# Designing a minibinder against a Bdellovibrionota histidine kinase

The starting design is an 82-residue minibinder against a histidine kinase from Bdellovibrionota. All structures and effects on binding are computed predictions, not measurements.

Target, possibly a single domain: MKHISVEEFTTPAVHVVDQNASIDIAFKIMKDNGIRHLPVSDGNQIVGIISERDVMSIYGKSWCDGVLVKDFMNESVLAVNKDDSLGEVAYQLSSNKVGSAIVLNNRNRVYGIFTVTDALNALVEVFVDDAYKRSDLRN

Starting binder: MLITYKIYRFDPDKNDFVQIAEGEAESTEEQAQAVANQIAVAYAAENGIKLKDGFITYQLPPDEDGEPQPEVAVFPDPARLQ

The binder's fourth strand pairs with a target strand, E71 and A73 making backbone hydrogen bonds along target V14, V16 and D18. Binder F17, F55 and F75 cover a neighboring target patch comprising A21 and the helical residues I25 and K28. Around the edge, binder D16 forms a salt bridge with target K28, E29 with target R109, and E64 and D65 with target R107.

Each mutant is built on and compared with the incumbent, the best design so far.

## 1. A73L/V74I

A73L/V74I is predicted to destabilize the complex severely, and is dropped. In the incumbent, A73 pairs with the target backbone and rests against target V17, while V74 only grazes target D18. The mutant cannot be placed reliably. Leucine may be too bulky for the paired strands, though the changes are not separated.

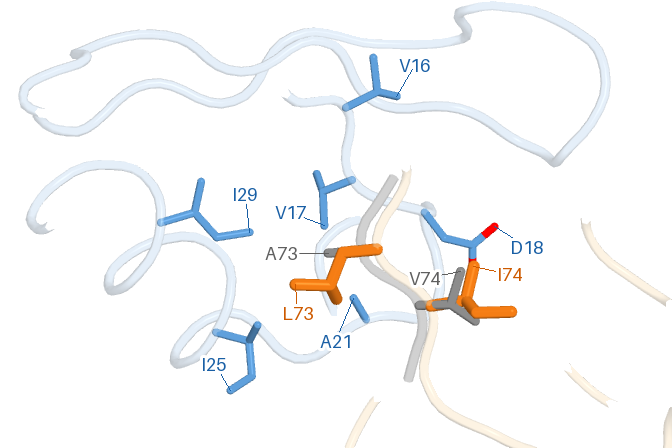
A73L/V74I near target V16, V17 and D18, with old side chains gray, new ones orange and target residues blue. In every panel, a dashed line is a polar contact in that particular model; the description keeps to bonds found in a majority of the models.

## 2. D16E

Predicted binding is far weaker with D16E. The second-strand aspartate bridges to target K28 while lying near the like-charged target D32; with glutamate, no dependable pose emerges. Charge is conserved, so side-chain length probably matters. D16 stays.

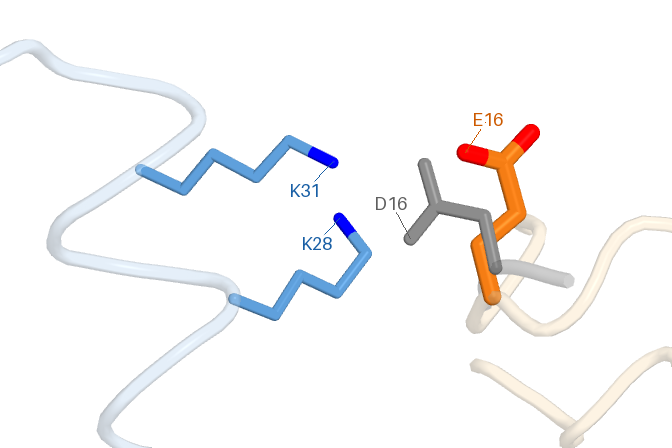
D16E beside target K28 and K31.

## 3. K50E

K50E raises predicted affinity and becomes the incumbent. Neither side chain at this loop position touches the target consistently, so contacts do not explain the gain.

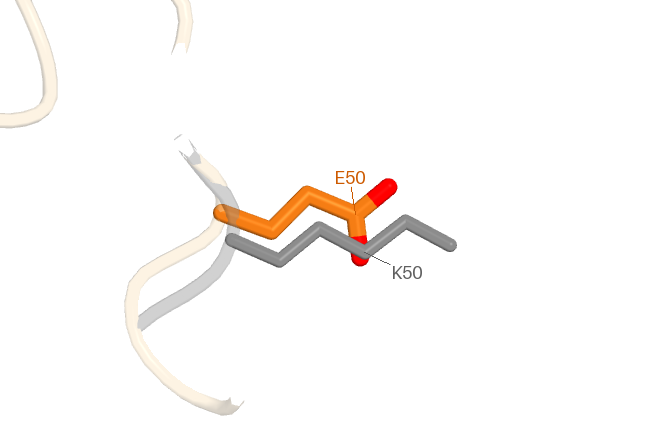
K50E, with no target residue near enough to draw.

## 4. N15R/Q69R

N15R/Q69R is predicted to stabilize the complex, and both changes are kept. Position 15, on the second strand, has no persistent contact before or after. Loop residue Q69 brushes target R109, and its replacement puts a like charge there. That would ordinarily repel, leaving the improvement unexplained.

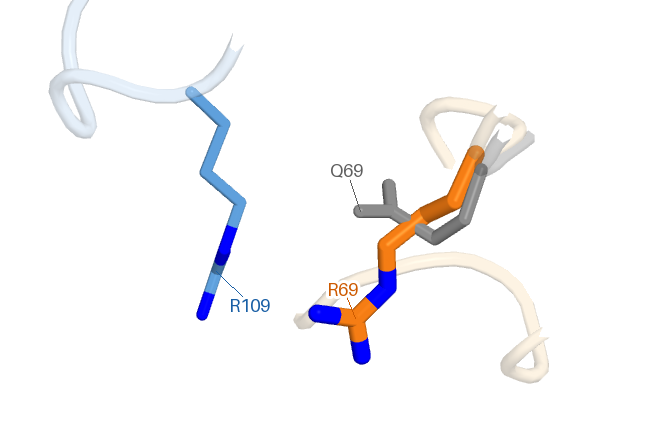
Q69R beside target R109.

## 5. D16E/E29A

D16E/E29A gives much lower predicted affinity and is discarded. Position 16 loses its salt bridge to target K28, and position 29, on the first helix, its bridge to target R109. Since D16E was damaging alone, it may account for this result; the cost of E29A is unknown.

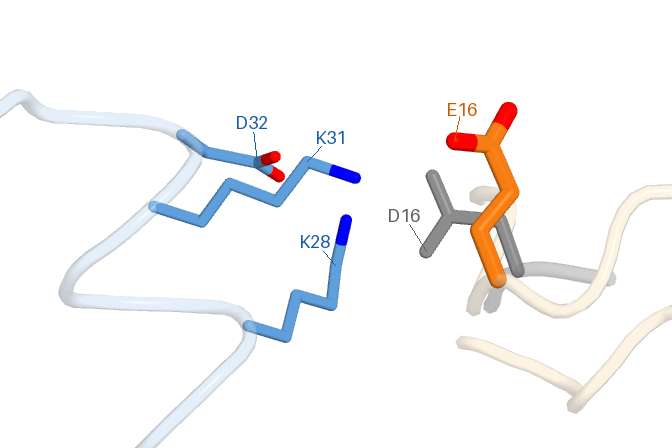
D16E near target K28, K31 and D32.

## 6. F10W/F75P

With F10W/F75P, predicted binding is stronger, making this the incumbent. First-strand position 10 stays off the interface. In the loop after the pairing strand, F75 lay against target A21 and I25, whereas P75 meets target D18, N20 and A21. Proline may hold the loop in a suitable shape, but an indirect contribution from W10 is possible.

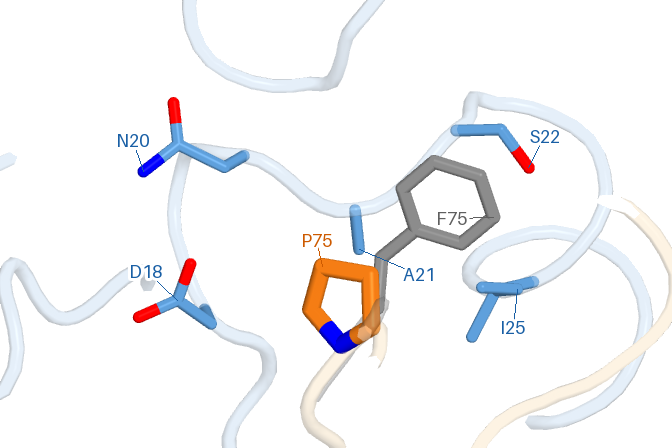
F75P near target D18, N20, A21 and I25.

## 7. F55D/E64Q

F55D/E64Q is predicted to destabilize the complex sharply and is rejected. Third-strand F55 covers target I25 and K28; aspartate reaches only I25. Loop residue E64, which in the incumbent bridges to target R109, gives up that pairing as glutamine but hydrogen-bonds to target R107. Binder D16 also loses a bridge to target K31. Replacing an aromatic ring with a charge against isoleucine is a plausible cause, though not an isolated one.

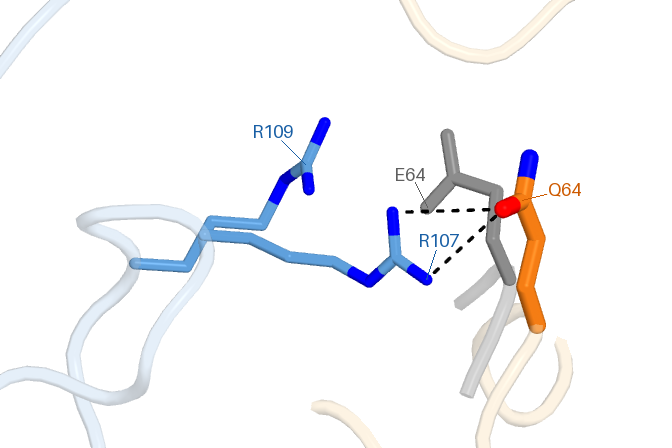
E64Q beside target R107 and R109.

## 8. Q33H/E71T

Q33H/E71T leaves predicted affinity about level, so the incumbent stands. On the first helix, histidine preserves the hydrogen bond to target D18 and adds packing against target D18 and G43. T71 retains the strand pairing, which uses backbone atoms. Binder D63 loses its bridge to target R109, and P70 its contact with target V110.

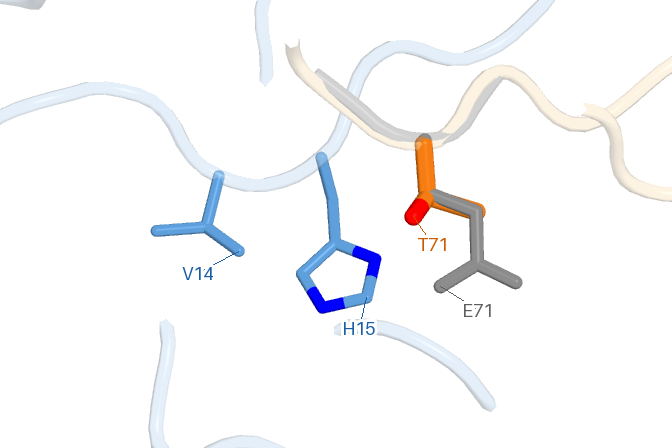
E71T beside target V14 and H15.

## 9. Y8H/F17W

Predicted binding hardly moves with Y8H/F17W, which is not adopted. First-strand Y8 leans on target K28, while histidine does not. On the second strand, W17 keeps the backbone hydrogen bond to target K28 and packs against it and target I25, but misses target D24. Either aromatic seems able to cover this helix.

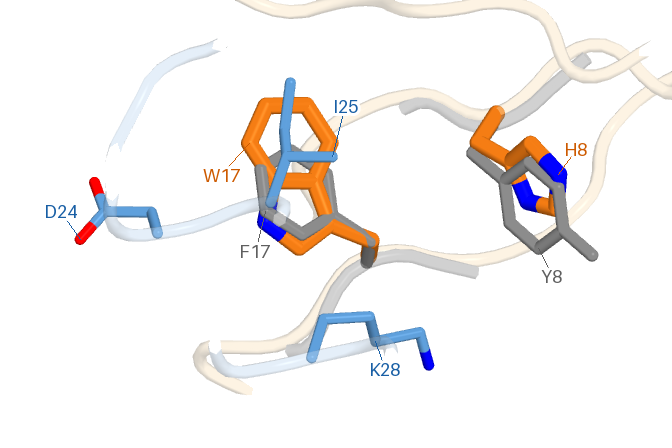
Y8H/F17W near target D24, I25 and K28.

## 10. G54A

G54A has no clear effect on predicted affinity and is set aside. The third-strand glycine skims target I25, and alanine makes no lasting contact, suggesting a marginal position.

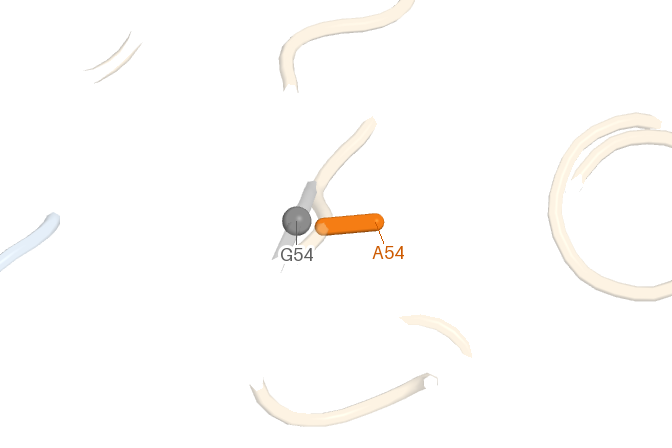
G54A, with no target residue within drawing range.

## 11. E64W

Predicted binding is essentially unchanged by E64W, so E64 remains. Glutamate packs against target R107 and bridges to target R109; tryptophan merely grazes R107. Binder D63 gains packing and a salt bridge with target R107, perhaps compensating.

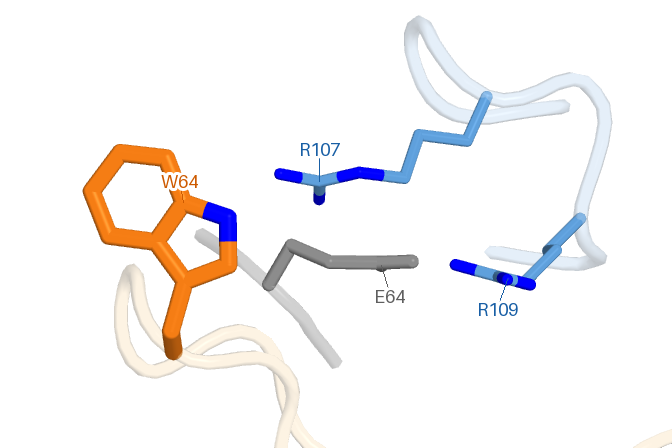
E64W near target R107 and R109.

## 12. R69Y/P75Q

R69Y/P75Q is predicted to leave the complex about as stable, and is not kept. Y69 replaces the like-charge pairing with a hydrogen bond to target R109. Q75 leaves target D18 and N20, contacts target A21 and I25, and hydrogen-bonds to the backbone of target S22. Binder D63 gains a bridge to target R107 as E29 loses its own to target R109. Gains and losses may cancel.

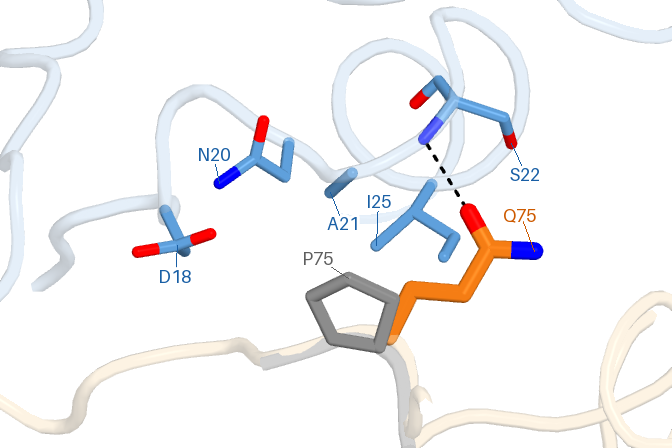
P75Q among target D18, N20, A21, S22 and I25.

## 13. E71K

E71K yields similar predicted affinity, and the incumbent holds. Lysine keeps the backbone bonds to target V14 and V16 and adds contact with target H15, while some packing against target K28 and V110 disappears elsewhere. Tolerance of charge reversal suggests that this position works mainly through its backbone.

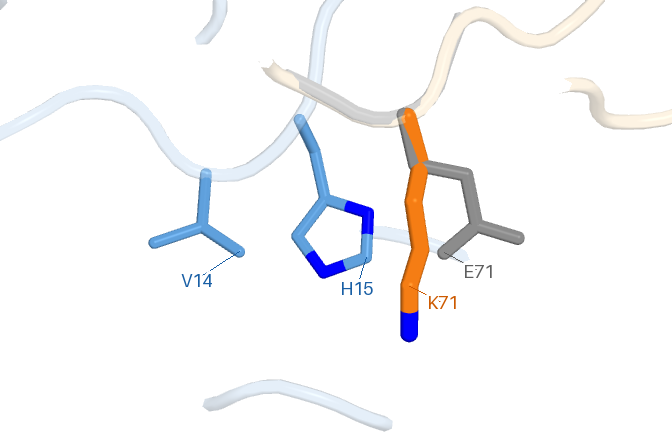
E71K beside target V14 and H15.

## 14. E64D/R69K

E64D/R69K lowers predicted affinity and is dropped. The shorter D64 loses contact with target R107 and R109, while K69 sits against target R109 much as arginine did. Binder D63 picks up target R107, but D65 loses its bridge there and D16 its bridge to target K31. Since tryptophan is tolerated at 64, losing the glutamate's contacts seems an insufficient explanation.

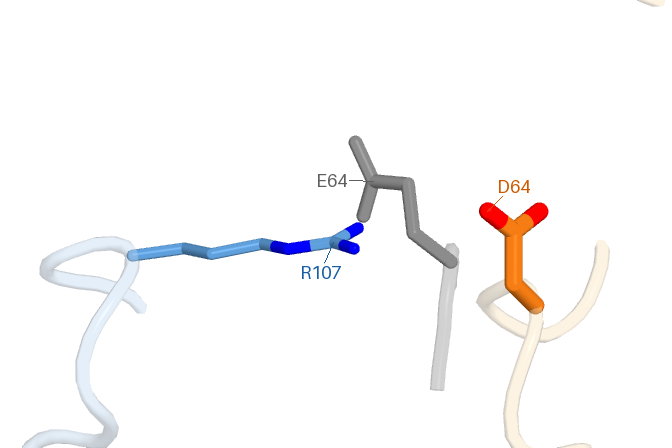
E64D near target R107, with the old binder overlaid on the new pose.

## 15. E64D/V74I

With E64D/V74I, predicted binding is comparable to the incumbent's, and neither change is retained. D64 only brushes target R107, while I74 packs more fully against target D18 than valine did. This casts suspicion on A73L in mutant 1 and R69K in mutant 14, although neither is tested alone and compensation is possible.

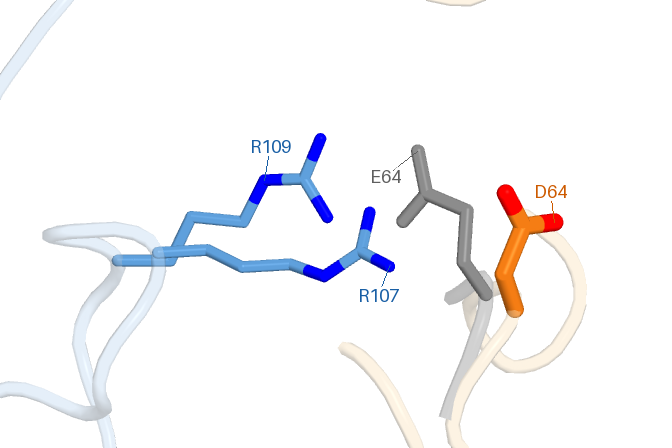
E64D near target R107 and R109.

## 16. E64I/R80Q

E64I/R80Q makes little difference to predicted affinity and is passed over. I64 gives up the bridge to target R109 and scarcely reaches target R107. Near the binder's C terminus, glutamine removes R80's faint contact with target N20. Both charges appear dispensable.

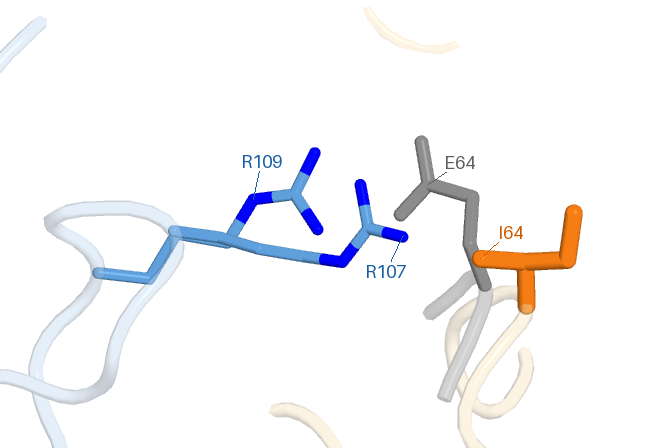
E64I near target R107 and R109.

## 17. P75I

P75I is predicted to destabilize the complex, so proline stays. Isoleucine shifts from target D18 and N20 toward target S22 and I25, keeping target A21, and binder F17 loses contact with target D24. Glutamine shifted similarly without a net penalty, but had a backbone hydrogen bond and R69Y alongside. Isoleucine may sacrifice proline's fit with nothing to offset it.

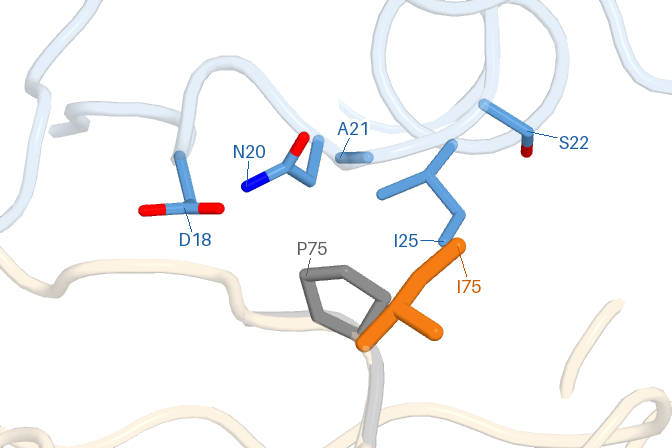
P75I among target D18, N20, A21, S22 and I25.

## What this target wants

The best design is mutant 6, carrying F10W/N15R/K50E/Q69R/F75P. Its interface is confidently modelled, and its predicted binding is far stronger than the start's.

Final binder: MLITYKIYRWDPDKRDFVQIAEGEAESTEEQAQAVANQIAVAYAAENGIELKDGFITYQLPPDEDGEPRPEVAVPPDPARLQ

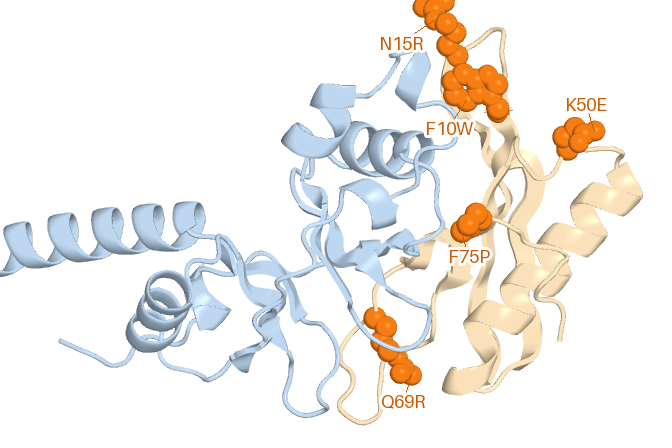
The final complex, with the target pale blue, the binder pale orange and side chains that differ from the start as orange spheres.

The predictions favor a binder that pairs residues 70–73 with target V14–D18. Position 71 accepts varied side chains, whereas 73 probably needs to stay small. Proline is favored over isoleucine at 75, against target D18, N20 and A21, and glutamine or histidine at 33 can hydrogen-bond to target D18.

Against target I25 and K28, the models favor aromatics at 17 and probably 55, with aspartate at 16 pairing with target K28 and K31. Acidic residues at 29 and 63–65 complement target R107 and R109, though 64 is readily replaced. E50 helps, and W10, R15 and R69 arrive in favorable pairs, all without an explanation from contacts.

The predictions argue most directly against D16E and P75I, and more tentatively against bulk at 73, an acid at 55 and lysine at 69.